Engineer: The binder covers a largely helical, acidic surface of bacterial acyl carrier protein, with a hydrophobic patch and a pair of basic residues.

The target is: MATREEIFEKVQAALVDALAVDDDEVTPEATLVGDLGAESIDFLDIVFRLEKGFDISIPRGELFPEDILTSADYVVDGKINEAGLALLKERMPFADLSTFEKNPEVQEFATQLTVQDMCNFVESKLSDAA

The starting minibinder, 81 residues long, is: PLPPGERRRREREARRRRGFARLVEEDLPQVKAEIRRDAARVDLAEGEAMIARIEREVAASDDPEEALTVLKRLRRAWRKR

Backbone model:
């Protein structure tokens, strides 16, 4: 199966094409929104390129949980409540949400998702598909 | 007729091609609107020139994935100027 380095290279290529960044901008620590300039219109583009590059299926909301982040049930005054945080942790075991939990503002969520989180996600999908 | 594995591969490609085409259709108007808003404050001629270039290059692409790549690159170039 794909090595971690092979996963990173394919994730990097997808982000370069989807976000029009240079490959040296795509480091494991780079954030998709803050460092690489991703916007909501880029997220499906990224998903489609990852699906193609790894020949996997990525159902809506698994990588980018927009349904949780825009829900009045989970977001009050721009902050995600305890129920929403629990759902994010369940939905996103590949991501480290520990910093986000301390100040769970919706707009800060996007600034914390990293390239490494993407690689962790892909690795988990490949393990499940195997 | 195609082998079963090749048929599934071609079906997945067709679905993704349609997905990329839909993204181009949805994103192109938003990119053009962004450029027009930016250009209204600085240089309308430069903004309209970039929009014309985007329309031309997107239309020249037979592959909607490539069309989307071109759109994203020209949007980024506009933002970096």
């Amino acid at each position: 199966m794909a090595t971690r380095e092979e996963i990173f290279e394919k994730v990097q290529a997808a982000l370069v094409d989807a976000l029009a960044v240079d490959d040296d901008e795509v480091t494991p620590e780079a954030t998709l929104v803050g460092d690489l300039g991703a916007e909501s219109i880029d997220f499906l583009d990224i998903v489609f390129r990852l699906e193609k590059g790894f020949d996997i299926s990525i159902p809506r909301g698994e990588l980018f949980p927009e349904d949780i982040l825009t829900s009045a049930d989970y977001v009050v005054d721009g902050k995600i409540n305890e129920a929403g945080l629990a759902l994010l942790k369940e939905r996103m075991p590949f991501a480290d949400l520990s910093t986000f939990e301390k100040n769970p503002e919706v707009q800060e969520f996007a600034t914390q998702l990293t390239v490494q989180d993407m690689c962790n996600f892909v690795e988990s999908k490949l393990s499940d598909a195997a | 007729p195609l082998p079963p594995g090749e048929r599934r591969r071609r079906e997945r490609e067709a679905r993704r091609r349609r997905g990329f085409a839909r993204l181009v259709e949805e994103d192109l108007p938003q990119v053009k609107a962004e450029i027009r808003r930016d250009a209204a404050r600085v240089d309308l001629a430069e903004g309209e020139a970039m929009i014309a270039r985007i329309e031309r290059e997107v239309a020249a692409s037979d592959d909607p994935e490539e069309a989307l790549t071109v759109l994203k690159r020209l949007r980024r170039a506009w933002r970096k100027r």

Analyst: Every structure here is a computed model of the complex, and every outcome is a prediction, not a measurement. Each trial mutates the current lead, the best binder so far.

Engineer: Trial 1 combines Gly19→Phe in helix 1 with Arg79→Ile in helix 3. What do those positions touch?

Analyst: Gly19 grazes target Phe48, and Arg79 forms a salt bridge with target Glu39. The modelled interface deteriorates sharply, leaving no reliable placement. Crowding or the lost charge pair could be responsible. The starting design remains the current lead.

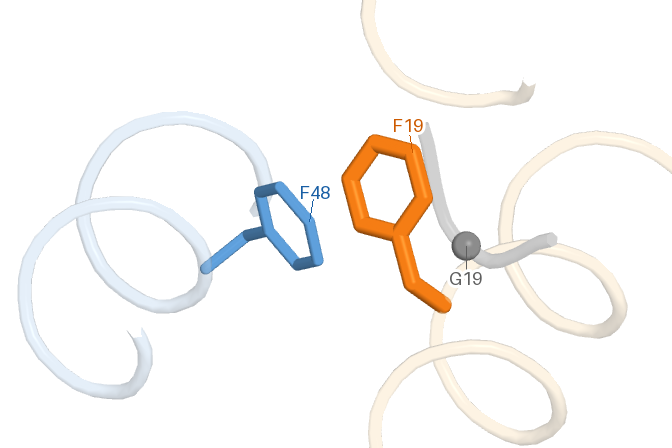
Gly19→Phe beside target Phe48, with the old residue gray, the new one orange and the target blue. Here and below, any dashes link polar atoms that lie close in one sampled model; a bond that most other predictions lack is treated as absent in the text.

Engineer: And Pro3→Ser, in a loop with no steady target contact?

Analyst: The modelled interface improves greatly, making this the current lead. Ser3 has no steady contact either, but binder Arg76 gains a hydrogen bond to the target's Ala20 backbone and rests against Val21. The contacts don't explain how the loop mutation brings this about.

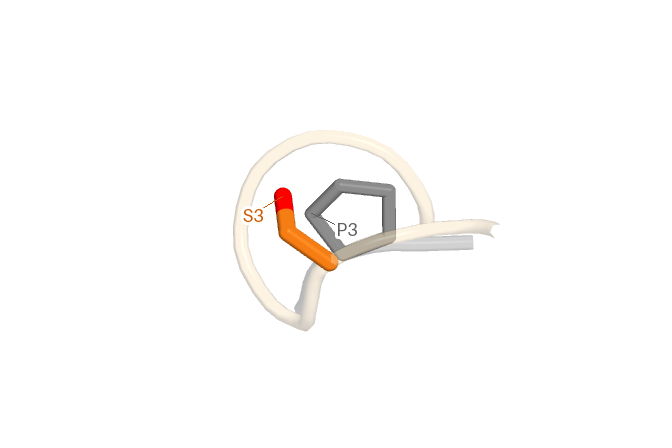
Pro3→Ser, with no target residue near enough to draw.

Engineer: What about Lys72→His with Arg75→Met, in helix 3?

Analyst: Both original residues pair with target Asp42. Lys72 also bridges to target Asp45 and lies against Ala18, hydrogen-bonding to its backbone. This variant is expected to be a much weaker binder. Its position is uncertain, plausibly because two mostly neutral side chains leave those acids without partners.

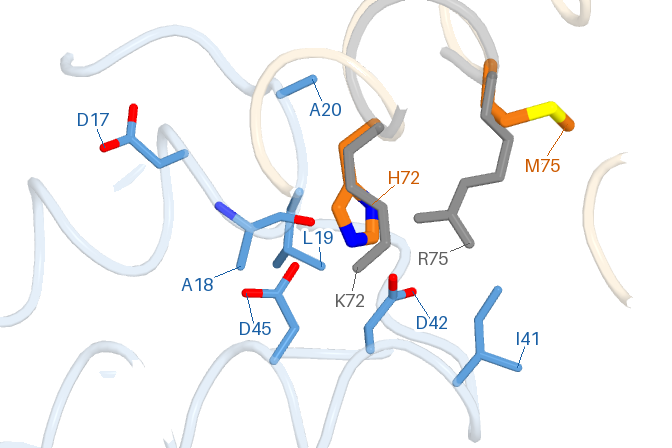
Lys72→His and Arg75→Met overlaid on the earlier pose, near target Ala18, Asp42 and Asp45.

Engineer: Trial 4 makes Phe20→Leu in helix 1 and Leu68→Pro in helix 3. What happens?

Analyst: Phe20 sits against target Phe48 and Arg49, and Leu68 against target Asp45. The modelled interface deteriorates severely, with no dependable arrangement. Leucine gives up the aromatic ring and proline tends to break helices, so either could be the cause.

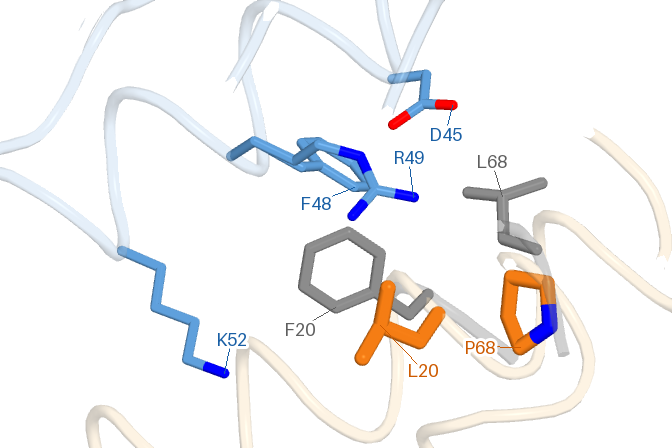
Phe20→Leu and Leu68→Pro on the earlier pose, near target Asp45, Phe48 and Arg49.

Engineer: How about Pro1→Gly at the binder's tip, with Glu66→Ala in helix 3?

Analyst: Neither original residue touches the target consistently. The modelled interface is essentially unchanged, and the replacements form no steady contacts either. The current lead keeps only Pro3→Ser.

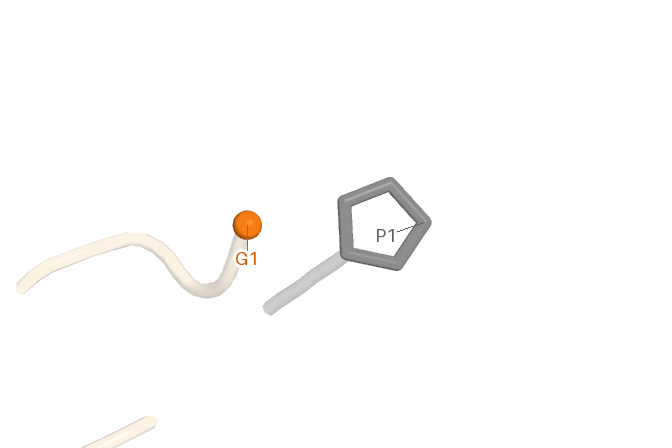
Pro1→Gly, with no target residue within drawing range.

Engineer: And Thr69→Ile, in helix 3?

Analyst: Thr69 touches target Asp17 and hydrogen-bonds to target Arg49. A much weaker binder is expected, with no clear placement. Isoleucine keeps the branched shape but lacks the hydroxyl, which suggests this polar spot needs the hydrogen bond or the smaller size.

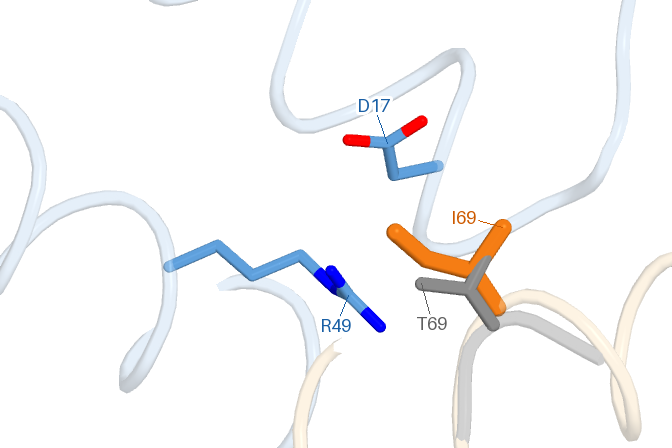
Thr69→Ile on the earlier pose, with target Asp17 and Arg49.

Engineer: Trial 7 pairs Arg22→Lys in helix 1 with Glu65→Leu in helix 3. How does it fare?

Analyst: Arg22 only brushes target Phe48, whereas Glu65 forms salt bridges with target Arg49 and Lys52. The modelled interface deteriorates greatly, and new contacts are unresolved. Losing the acid seems the likelier cause, though this trial cannot separate the mutations.

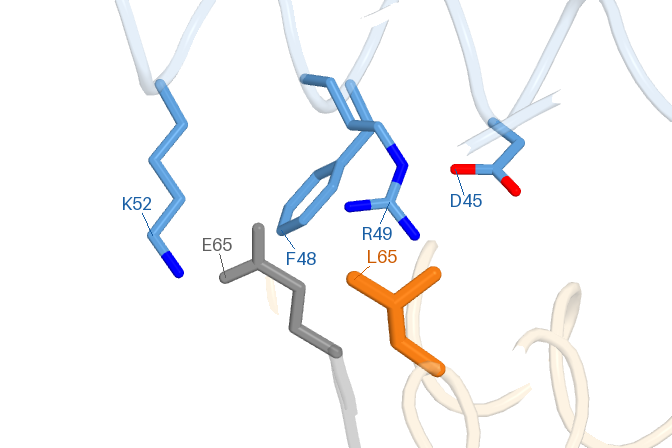
Glu65→Leu near target Arg49 and Lys52.

Engineer: What does Arg12→Lys do in helix 1?

Analyst: Arg12 pairs with target Asp55. The variant is expected to be a far weaker binder and cannot be placed reliably. Lysine preserves the charge, so arginine's longer reach or its broad, hydrogen-bonding guanidinium group may matter.

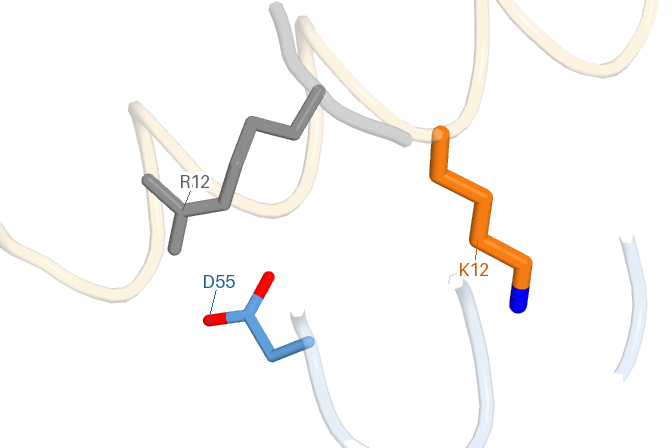
Arg12→Lys on the earlier pose, beside target Asp55.

Engineer: And Leu23→Ile in helix 1, together with Glu65→Gln?

Analyst: Leu23 nestles against target Leu44, Asp45 and Phe48, while Glu65 engages the target's basic pair. The modelled interface deteriorates steeply, without a settled pose. Isoleucine branches nearer the backbone and may fit poorly, and glutamine cannot form salt bridges. Either might account for it.

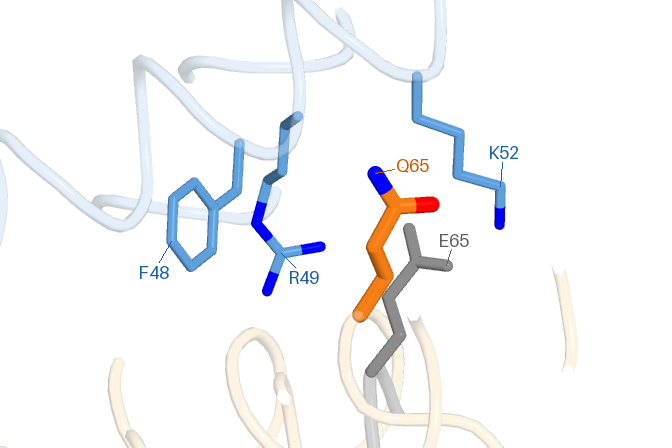
Glu65→Gln on the earlier pose, with target Phe48, Arg49 and Lys52.

Engineer: Trial 10 combines Pro1→Gly with Gln30→Leu in helix 1. What follows?

Analyst: Pro1 has no steady contact, and Gln30 just grazes target Ile41. The modelled interface improves, so both mutations join Pro3→Ser in the current lead. Gly1 still lacks a steady partner, and Leu30 only grazes Ile41. Leucine may suit that hydrophobic neighbour or stabilize the helix. Pro1→Gly brings no gain in its other pairing, which hints at Leu30 without isolating it.

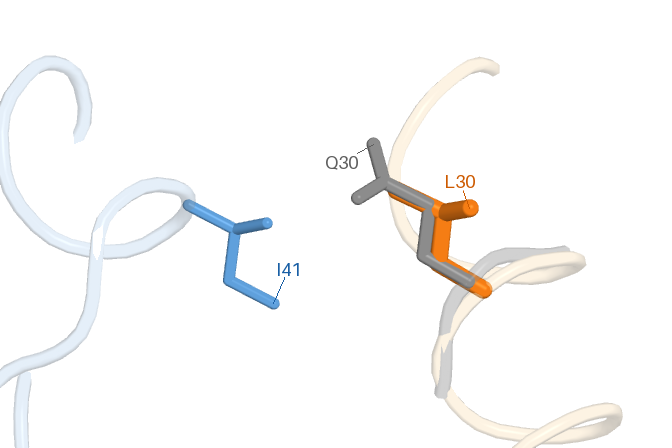
Gln30→Leu beside target Ile41.

Engineer: What about Arg75→Lys, at the salt bridge to target Asp42?

Analyst: It is expected to be a much weaker binder, with no trustworthy pose. Positive charge alone seems insufficient, perhaps because lysine cannot reproduce the way arginine meets a carboxylate.

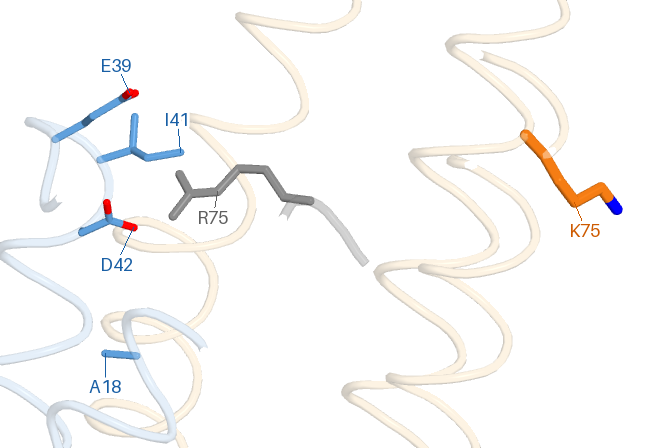
Arg75→Lys on the earlier pose, near target Glu39, Ile41 and Asp42.

Engineer: And Arg12→Asn with Arg75→Lys, changing the partners of target Asp55 and Asp42?

Analyst: The modelled interface deteriorates heavily, and its contacts become uncertain. Arg75→Lys does that by itself, so the effect of the shorter, neutral asparagine is unknown.

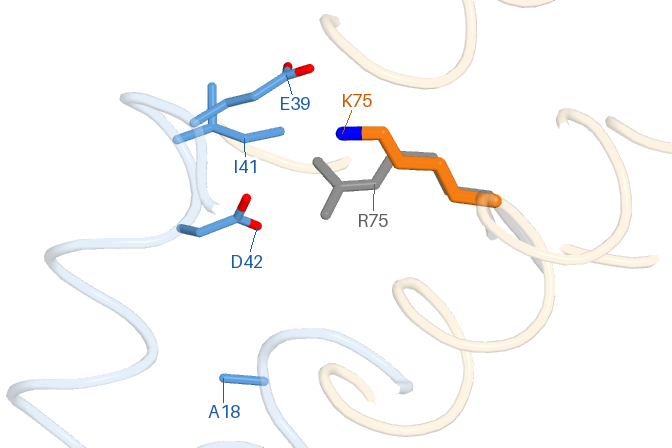
Arg75→Lys from the paired variant on the earlier pose, near target Glu39 and Asp42.

Engineer: How does Arg75→Ile fare opposite target Asp42?

Analyst: A far weaker binder is expected, again without a clear placement. Isoleucine cannot form the salt bridge. Taken with lysine, this suggests a need for both arginine's charge and its shape.

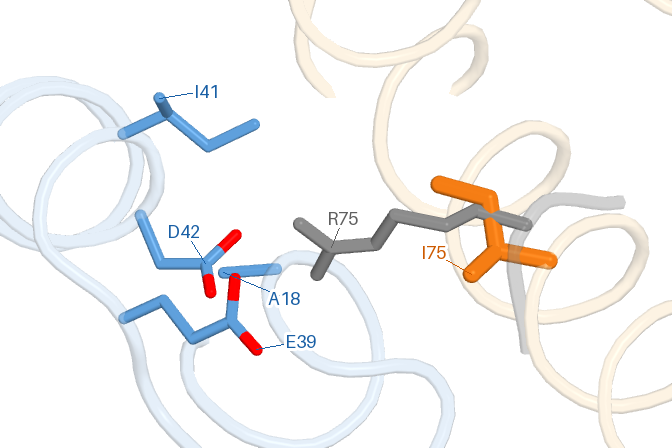
Arg75→Ile on the earlier pose, near target Ile41 and Asp42.

Engineer: Trial 14 is Arg16→His, in helix 1. What does that arginine do?

Analyst: On the target, it pairs with Asp55, lies along Lys52 and hydrogen-bonds to the Glu51 backbone. With histidine, the modelled interface deteriorates sharply and no firm pose emerges. A shorter, mostly neutral ring probably cannot span those partners.

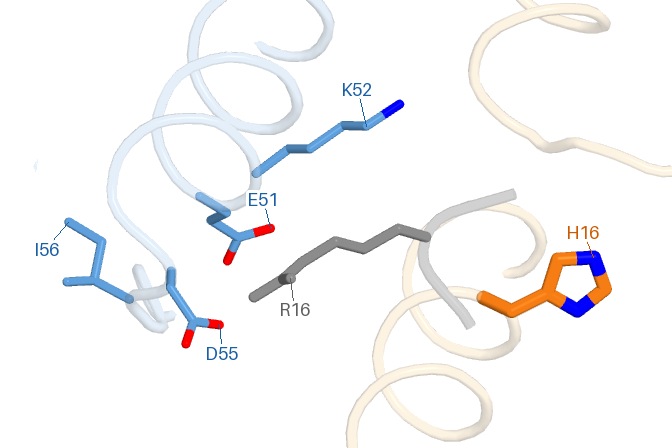
Arg16→His with target Glu51, Lys52, Asp55 and Ile56.

Engineer: And Glu65→Leu alone, at the bridges to target Arg49 and Lys52?

Analyst: The variant is expected to be a much weaker binder, and its placement is unresolved. This mutation therefore suffices without Arg22→Lys, probably because leucine offers the basic pair no countercharge.

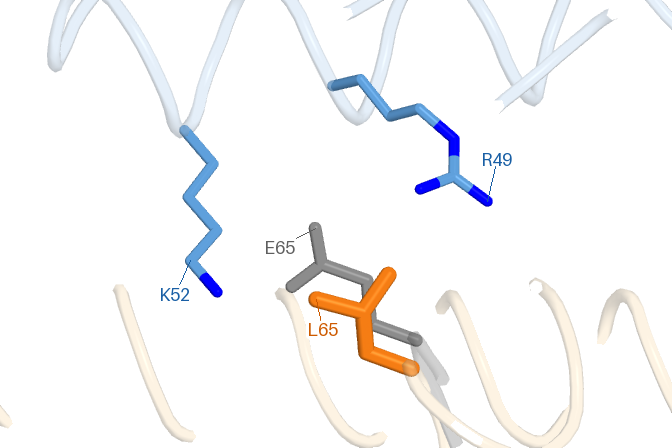
Glu65→Leu on the earlier pose, beside target Arg49 and Lys52.

Engineer: What about Leu68→Phe with Lys72→Ala?

Analyst: Both original residues meet target Asp45, and Lys72 also holds target Asp42 and Ala18. The modelled interface deteriorates severely, leaving no contacts to trust. The ring may crowd the site, or alanine may leave the acids uncompensated.

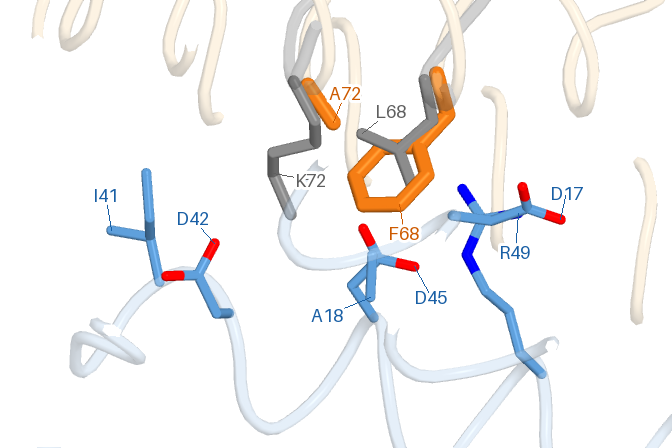
Leu68→Phe and Lys72→Ala on the earlier pose, near target Ala18, Asp42 and Asp45.

Engineer: And Arg76→Ile, in helix 3?

Analyst: Arg76 pairs with target Glu25 and covers the target loop at Ala20 and Val21, hydrogen-bonding to the Ala20 backbone. A far weaker binder is expected, with no stable placement. Isoleucine is hydrophobic but can make neither polar link, which likely explains the loss.

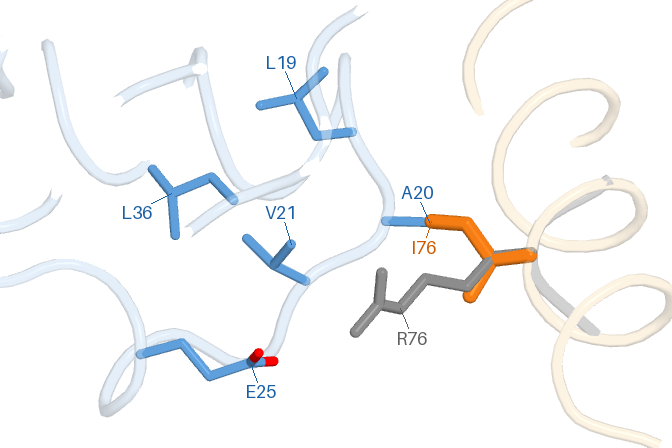
Arg76→Ile on the earlier pose, near target Ala20, Val21 and Glu25.

Engineer: Trial 18 makes Arg12→Val and Glu65→Pro. What is the result?

Analyst: Arg12 bridges to target Asp55, and Glu65 to target Arg49 and Lys52. The modelled interface deteriorates greatly and its geometry is uncertain. Both charges disappear, and proline may disturb helix 3, but these effects cannot be separated.

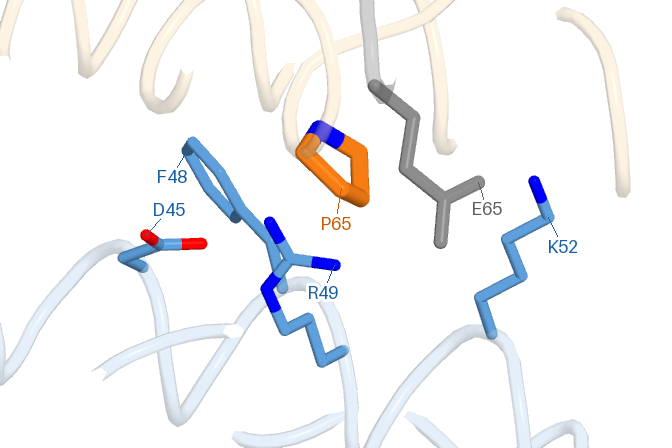
Glu65→Pro near target Phe48, Arg49 and Lys52.

Engineer: And Phe20→Val with Leu68→Ile?

Analyst: Phe20 leans on target Phe48 and Arg49, and Leu68 on target Asp45. This is expected to be a much weaker binder, with no convincing pose. Valine offers less packing surface, and both replacements suit helices less well, so either may contribute.

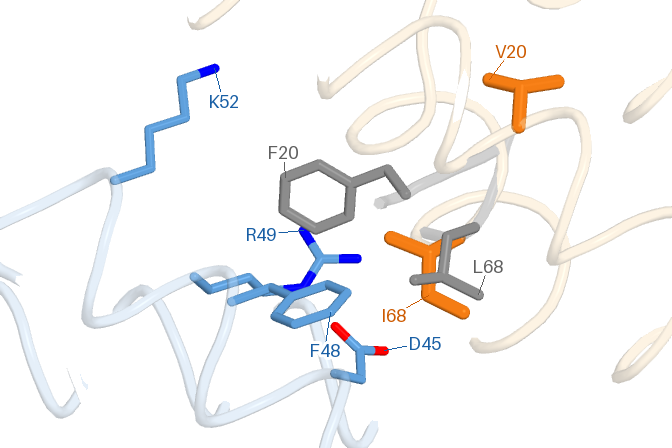
Phe20→Val and Leu68→Ile on the earlier pose, near target Asp45, Phe48 and Arg49.

Engineer: Which design is best overall?

Analyst: The one carrying Pro1→Gly, Pro3→Ser and Gln30→Leu. Its interface is confidently modelled, and it is expected to be a much stronger binder than the start.

Its sequence is: GLSPGERRRREREARRRRGFARLVEEDLPLVKAEIRRDAARVDLAEGEAMIARIEREVAASDDPEEALTVLKRLRRAWRKR

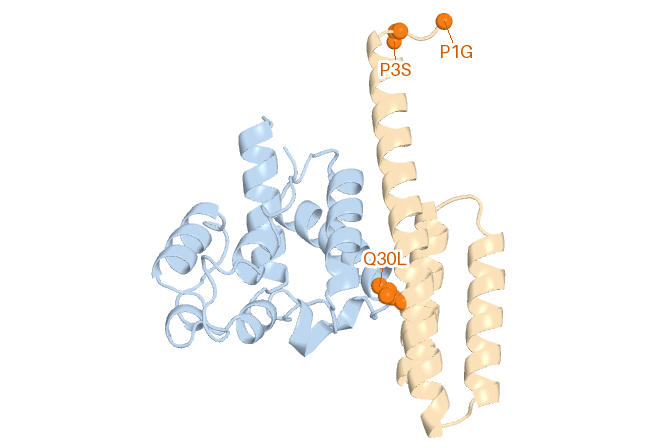
The final complex, with the target pale blue, the binder pale orange and the mutated side chains as orange spheres.

Engineer: So what does this target want from a binder?

Analyst: The predictions favor long basic side chains facing its acids: binder Arg12 and Arg16 at Asp55, Arg75 at Asp42, and Arg76 at Glu25. Even lysine is disfavored at positions 12 and 75. They also favor an acid at binder position 65 for target Arg49 and Lys52, and a small hydroxyl-bearing residue at 69 for Arg49.

Binder Phe20, Leu23 and Leu68 supply packing around target Phe48 and Asp45, while binder Lys72 and Arg79 add salt bridges, though these positions are only mutated in pairs. The predictions favor keeping this contact face intact, avoiding lost charges, shortened arginines and, more tentatively, helical prolines. The predicted gains come from outside its core, in the binder's N-terminal loop and possibly at the rim near target Ile41.